Designing a minibinder against a CHRD domain-containing protein

The target is a CHRD domain-containing protein from Bacteroidota.

Target sequence: MYISNRYFLYFAFMLYTNELIEELLGCPKKVTNSPKDSGVGRGSSKIKFMLESIDGKYSFSGFISKNLTFQLNFSTGLVYQPKDERGTIVLLRVNGPHGPNENIPHHEGPHVHLATAERINAGLKPEGKIETGVPYATIEDAIQYFVKRINVIITDRQKHFPPPNNQIDINFEAGGNV

Starting binder sequence: MSKKLRKLAKSDLPKSEFFKRFGIILWAELTKHPENSPEWQAVMAEYETLFITISAARDERAARRAQ

In silico complex, binder last:
């Protein structure tokens, strides 16, 4: 009785390890489908994009959503899309504060949700680990943090996720004649 | 084979849901033993064989229904 390599591949990736999750998060990625406005849903604008690891081994989707009324209430995330018939896994969400906009968010600042192998393997919501004290406050800074965190290659960051001014241009040299 | 795994084998769940539930059952058995212990490794080997056998049987059943 022969056994197809398809079943071996499925079993080899059945259980997650934290090492695999770190590899999925940290592997170099290229954009395969540019960020595109996918419309408005539930009072939020949504942008979707697709990524692949440079070696072609892993496929991903990504999203950016922003609440149209309270633009500090935003989220961007990375979803692993296994190339076999296994289900997708949310690996990472980079969130803004969710509190009321009364000049100062009250109880929850910017935070990040991360997947763990233990939660995936137990059948729980994958991205249950929370990190606080993150270095962004605006959606624009969060997007820059996000694309660095998931290791999008620099040319695709510049092309598809440019920083707000595209260049750091704070000190034109005033000299030259003096 | 456990009752949970036998029920899963007979189910008509989509492949992605089958893989997920199989993994949960496997993980529950694995956590009864220290990681990489002989008992842990024996569970992995047993469940690899079960996964291959059950997946093949489910695929054959699905193919007959698609005729």

All structures and outcomes here are computed predictions, and none has been confirmed by experiment.

What happens when the starting binder receives Ile24→Val in its second helix and Ala56→Lys in its third?

Result: The mutant is predicted to bind more tightly and becomes the parent, the design on which further edits are made. The starting binder has no reliable placement on the target. Now Val24 rests against target Ala122, and Lys56 lies along target Tyr7. A smaller branched side chain may fit better at the first site, and lysine's long hydrocarbon stem can cover an aromatic ring, but either edit could be responsible.

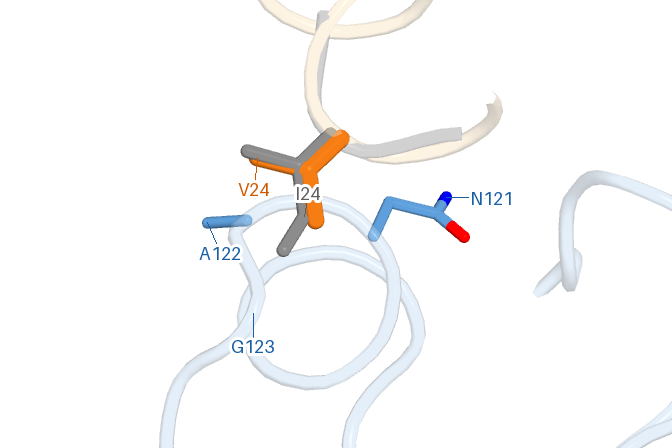
Ile24→Val beside target Asn121, Ala122 and Gly123, with the old side chain gray, the new one orange and target residues blue. Here and below, any dashes link polar atoms that lie close in one sampled model; a bond that most other predictions lack is treated as absent in the text.

What do Arg6→Lys in the binder's first helix and Gly23→Arg in its second do?

Result: They are predicted to boost binding greatly, and both enter the parent. Binder position 6 has no stable contact with either side chain. Gly23 only grazes target Met14, Leu15 and Asn121, whereas Arg23 packs against Met14, Tyr16, Ile120 and Asn121 and hydrogen-bonds to the Met14 backbone. Binder Met44 also gains target Leu15, while binder Phe19 loses Met14. The arginine is the likelier cause, since it fills space that glycine leaves empty, though it is not tested alone.

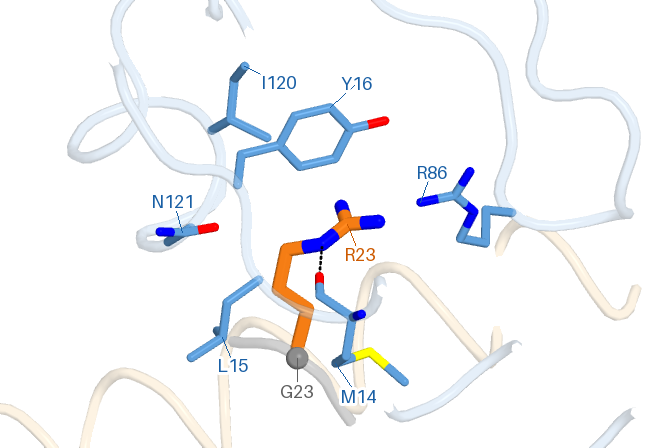
Gly23→Arg with target Met14, Leu15, Tyr16, Ile120 and Asn121.

How does the binder respond to Phe19→Tyr and Arg23→Tyr, both in the second helix?

Result: This mutant is expected to be a much weaker binder, and the parent stays. In the parent, Phe19 lies against target Tyr10, Glu85 and Arg86, and Arg23 reaches the target backbone at Met14. The mutant cannot be placed with confidence. A rigid ring may be a poor substitute for a flexible, charged arginine, although the added hydroxyl at 19 could also matter.

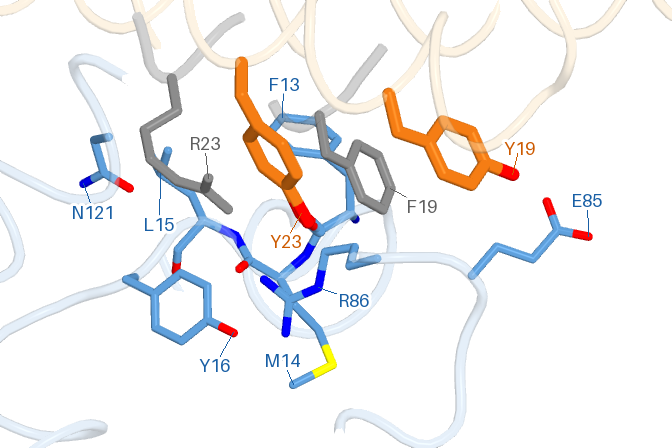
Arg23→Tyr and Phe19→Tyr with target Met14, Leu15, Tyr16, Glu85, Arg86 and Asn121.

What about Phe19→Val with Leu26→Arg, further along the same helix?

Result: The pair is computed to be highly unfavorable and is dropped. No dependable complex emerges. Valine is probably too short to replace the ring against target Tyr10, Glu85 and Arg86. Binder Leu26 normally sits on target Phe11 and Leu15, an oily surface with little to offer a charge.

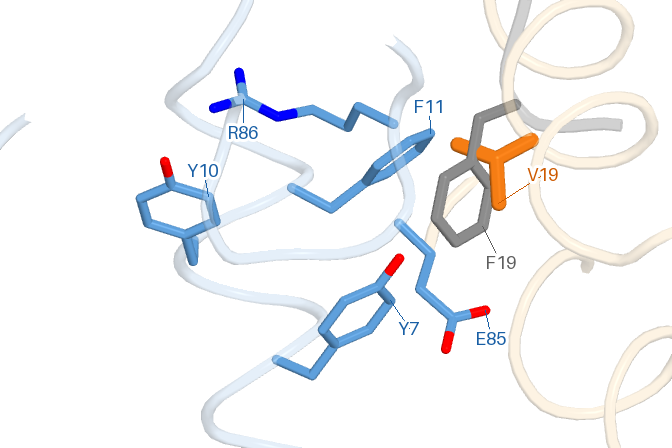
Phe19→Val with target Tyr10, Glu85 and Arg86.

What is the effect of Val24→Ala and Trp27→Phe in the second helix?

Result: The change is predicted to be roughly neutral, so the parent is kept. Ala24 only brushes target Asn121, Ala122 and Gly123, where valine packs against Ala122. Phe27 keeps the tryptophan's contacts with Asn121 and Ala122 but gives up Glu118, and binder Lys20 picks up target Gly123. This edge of the interface seems to tolerate somewhat smaller nonpolar side chains.

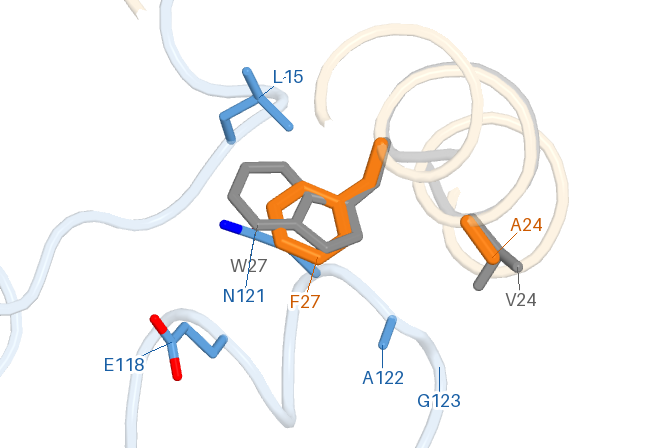
Trp27→Phe and Val24→Ala with target Glu118, Asn121, Ala122 and Gly123.

How do Leu30→Ile in the second helix and Glu48→Gly and Lys56→Ser in the third compare with the parent?

Result: Predicted binding is about the same, and none is carried forward. Binder position 30 skims target Leu15 either way, and Ser56 still meets target Tyr7. Gly48 loses the glutamate's packing on target Phe8 and hardly reaches Phe11, while binder Met44 loses Leu15. Perhaps a charged glutamate contributes little against those rings, so removing it costs little.

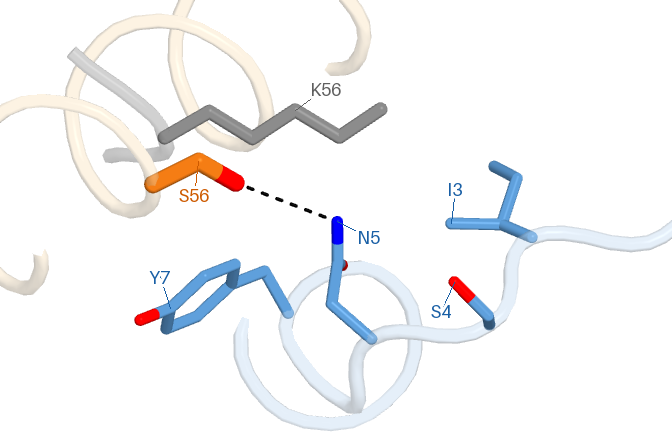
Lys56→Ser with target Ile3, Ser4, Asn5 and Tyr7.

What follows from Arg23→Phe together with Trp27→Asn?

Result: The edits are predicted to diminish binding sharply and are discarded. The model finds no convincing arrangement of the two proteins. Phenylalanine cannot make the arginine's hydrogen bond to target Met14, and a small polar asparagine is unlikely to cover target Asn121 and Ala122 as an aromatic ring does. Either loss might explain the outcome.

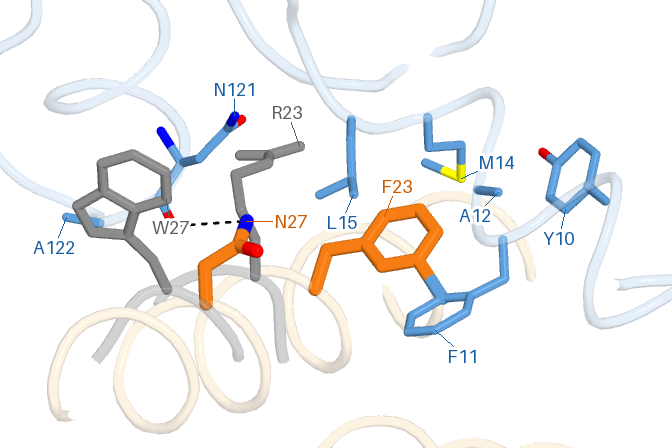
Arg23→Phe and Trp27→Asn with target Met14, Leu15, Asn121 and Ala122.

What do Phe19→His in the second helix and Glu48→Met and Ser55→Ala in the third do together?

Result: The mutant is expected to be a stronger binder and becomes the parent. His19 preserves the packing on target Tyr10, Glu85 and Arg86 and adds a hydrogen bond to the Glu85 backbone. Met48 touches target Phe8 and Phe11 as glutamate does, but with an uncharged side chain better suited to aromatic rings. Ala55, which favors a helix more than serine does, stays against target Tyr7. All are plausible contributors, and their shares cannot be separated.

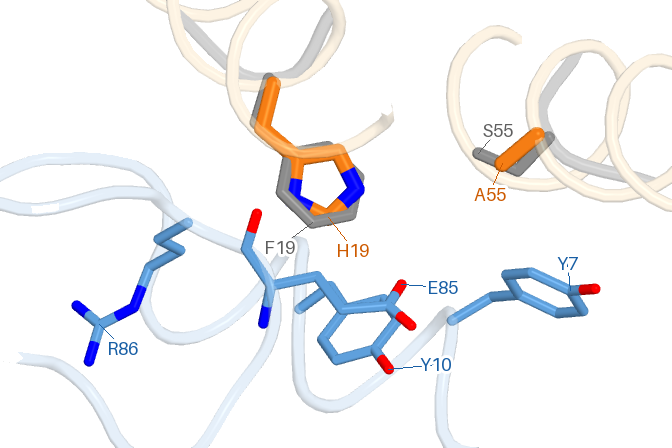
Phe19→His and Ser55→Ala with target Tyr7, Tyr10, Glu85 and Arg86.

How does the third helix take Tyr47→Phe and Asp59→Glu?

Result: These edits are predicted to be strongly deleterious, leaving the parent in place. Phe47 still packs on target Phe11. Glu59, like the aspartate, forms a salt bridge with target Arg6 and both hydrogen-bonds to and packs against target Tyr7. Binder Met44 loses target Leu15, but the contacts do not explain so large a drop.

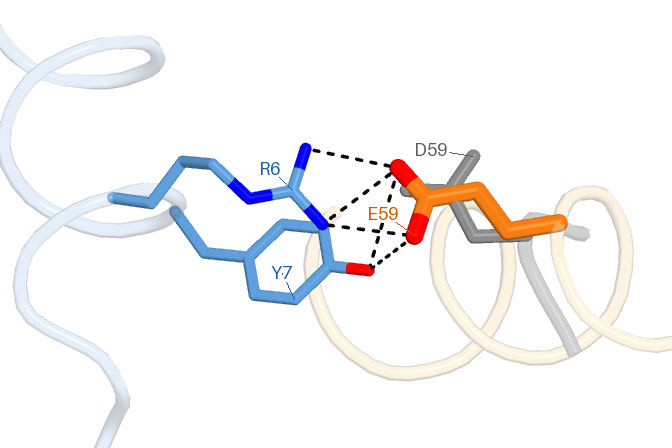
Asp59→Glu with target Arg6 and Tyr7.

What happens with Val24→Ile and Met48→Glu, which restore the starting residues?

Result: The mutant is predicted to bind more weakly and is set aside. Ile24 touches target Gly123 as well as Ala122, so added contact is no guarantee of a gain. Glu48 holds target Phe11 but loses Phe8. Crowding at 24 and poorer nonpolar packing at 48 are both possible causes.

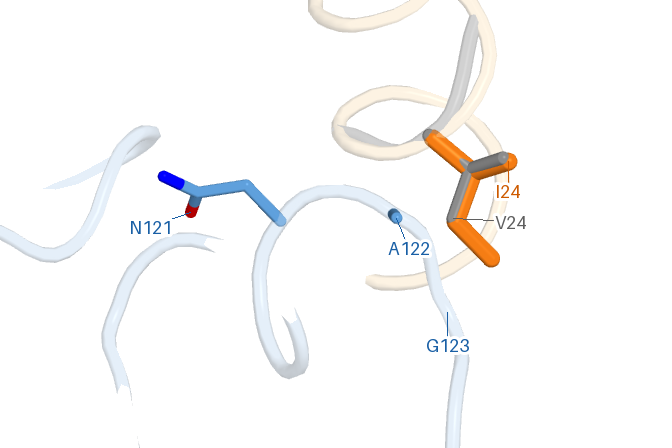
Val24→Ile with target Asn121, Ala122 and Gly123.

What is the effect of Met48→Asp and Phe51→Leu in the middle of the third helix?

Result: The combination is computed to be very unfavorable, and the parent stands. Asp48 brings a short, charged side chain to target Phe11 and misses Phe8. Phe51 spans target Tyr7, Tyr10, Phe11 and Met14, while leucine reaches only Tyr10 and Phe11. Binder Phe22 and Tyr47 also lose Phe11, and binder Ile52 loses Tyr7, suggesting that the whole hydrophobic core loosens.

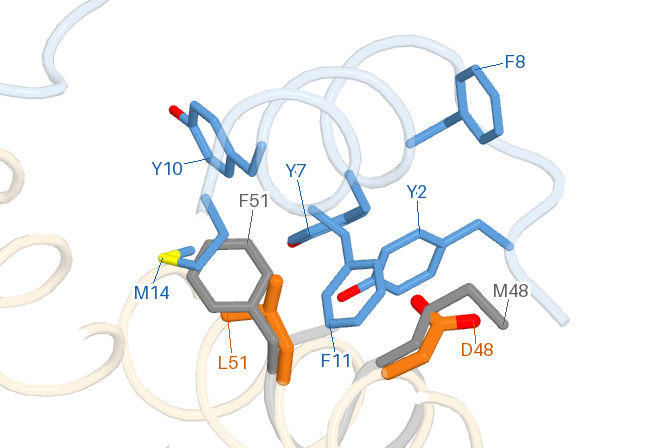
Phe51→Leu and Met48→Asp with target Tyr7, Phe8, Tyr10, Phe11 and Met14.

How does the binder fare with Arg23→Leu and Tyr47→Phe?

Result: It is expected to be a far weaker binder, and neither edit is kept. In the current parent, Arg23 packs on target Met14, Leu15, Tyr16 and Asn121. The shorter leucine misses Tyr16, and Phe47 makes only glancing contact with target Phe11. Arginine's reach may matter, but Tyr47→Phe also appears in an earlier mutant with a large predicted loss, so the tyrosine's hydroxyl may too.

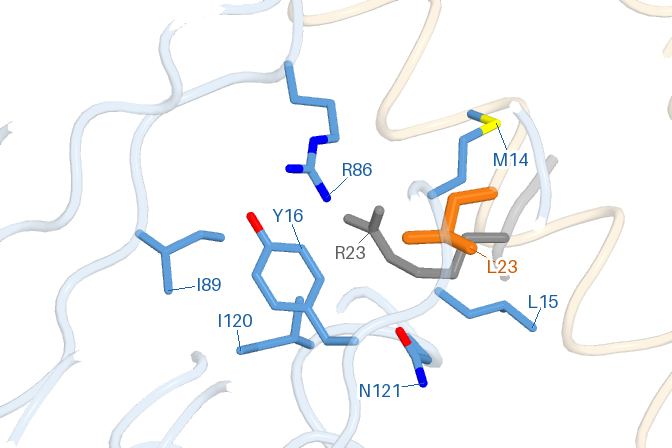
Arg23→Leu with target Met14, Leu15, Tyr16 and Asn121.

What comes of combining Val24→Ile with Asp59→Leu?

Result: Binding is predicted to diminish greatly, so the parent is unchanged. Ile24 again touches target Ala122 and Gly123. Leu59 has no lasting contact, forfeiting the salt bridge to target Arg6 and the hydrogen bond and packing with Tyr7. The binder also shifts: its His19 leaves target Tyr10 for Met14, its Phe22 and Leu26 meet target Phe13, and its Lys15 loses a salt bridge to target Glu85 while moving away from the like charge of Arg6. Asp59 may help hold the binder in register.

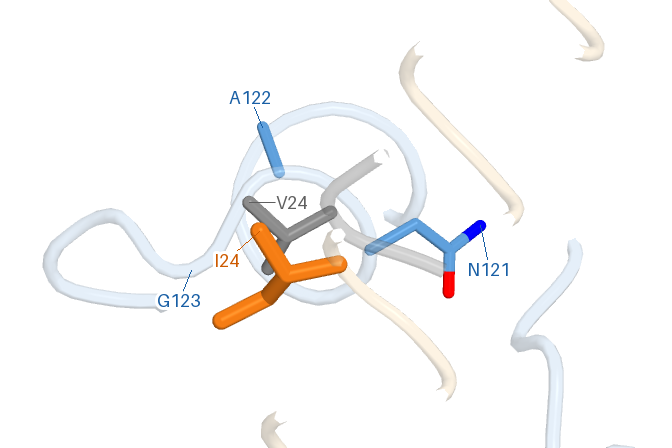
Val24→Ile with target Asn121, Ala122 and Gly123.

What do Arg23→Ile, Phe51→Leu and Ala55→Met do across the second and third helices?

Result: The set is predicted to be severely deleterious and is not adopted. No trustworthy pose remains. Isoleucine lacks the length with which Arg23 reaches target Tyr16, leucine offers less surface than Phe51 to the target's aromatic cluster, and methionine may crowd target Tyr7 where alanine fits. These explanations cannot be told apart here.

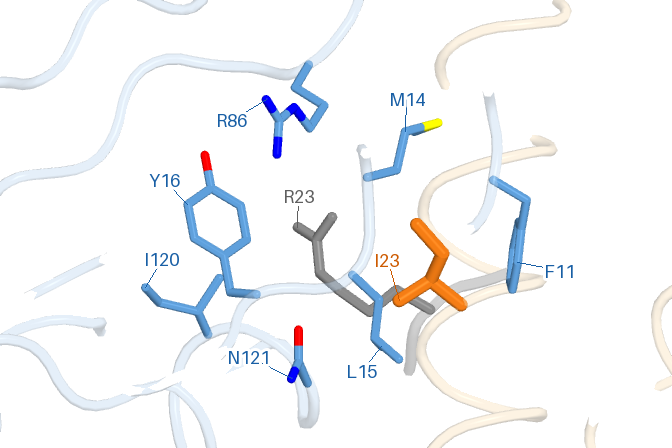
Arg23→Ile with target Met14, Leu15, Tyr16 and Asn121.

How do Lys20→Arg in the second helix and Ala55→Gly in the third affect the binder?

Result: The mutant is predicted to bind much more weakly, and the parent is retained. Lys20 rests on target Gly87, whereas arginine just grazes Gly123. Gly55 trades side-chain packing on target Tyr7 for a backbone hydrogen bond to it, and binder Asp59 stops packing against that ring. Glycine may leave a gap and make the helix less stable, though the edit at 20 could share the blame.

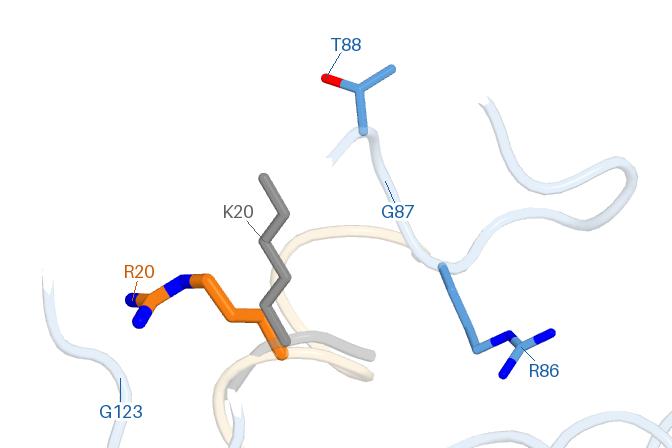
Lys20→Arg with target Arg86, Gly87, Thr88 and Gly123.

What happens when Arg23→Leu is paired with Lys56→Ala?

Result: The pair is computed to be strongly unfavorable and is not kept. The binder has no confident position on the target. The edits shorten side chains that reach target Tyr16 and Tyr7, respectively. Serine at 56 is tolerated in an earlier mutant, while every mutant replacing Arg23 fares much worse, so position 23 is the likelier cause, though it is never changed alone.

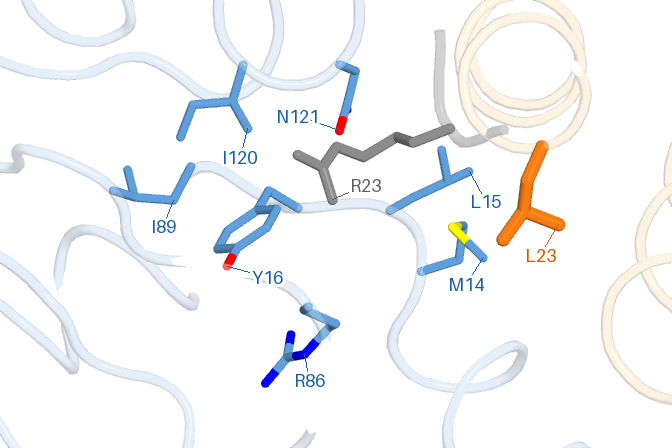
Arg23→Leu, laid onto the parent's pose, with target Met14, Leu15, Tyr16 and Asn121.

The best design overall carries Arg6→Lys, Phe19→His, Gly23→Arg, Ile24→Val, Glu48→Met, Ser55→Ala and Ala56→Lys. It has a confidently modelled interface and is predicted to bind far more tightly than the starting binder.

Final binder sequence: MSKKLKKLAKSDLPKSEFHKRFRVILWAELTKHPENSPEWQAVMAEYMTLFITIAKARDERAARRAQ

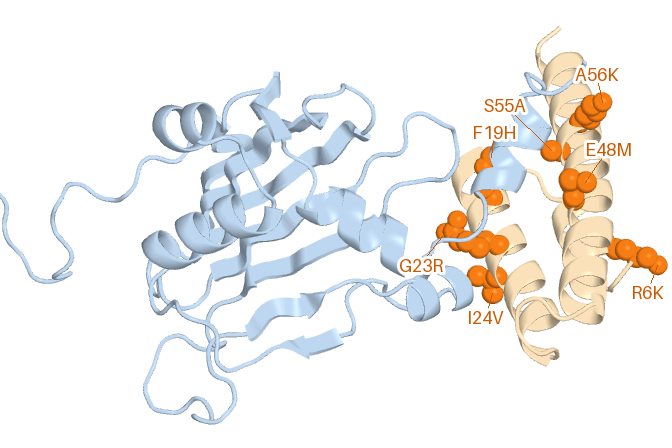
The whole final complex, with the target pale blue, the binder pale orange and side chains that differ from the start as orange spheres.

What does this target want from a binder? The predictions favor broad, uncharged cover for target Tyr7, Phe8, Tyr10, Phe11, Met14 and Leu15. The binder supplies it through aromatic Phe22, Tyr47 and Phe51 and nonpolar Leu26, Met44, Met48 and Ile52, with a small Ala55 against Tyr7. Around this core, they favor a long Arg23 reaching target Tyr16 and Asn121, a hydrogen-bonding His19 and a positive Lys15 by target Glu85, Lys20 on target Gly87, and Asp59 paired with target Arg6 and Tyr7. Near target Ala122, they favor a small nonpolar residue at binder position 24 and an aromatic one at 27.

Because the edits come in groups, the cautions are inferences. The predictions argue against aromatic or branched replacements for Arg23, charges at binder positions 26 and 48, isoleucine at 24, leucine at 51 and glycine at 55. Even conservative swaps at Lys20, Tyr47 and Asp59 accompany large predicted losses.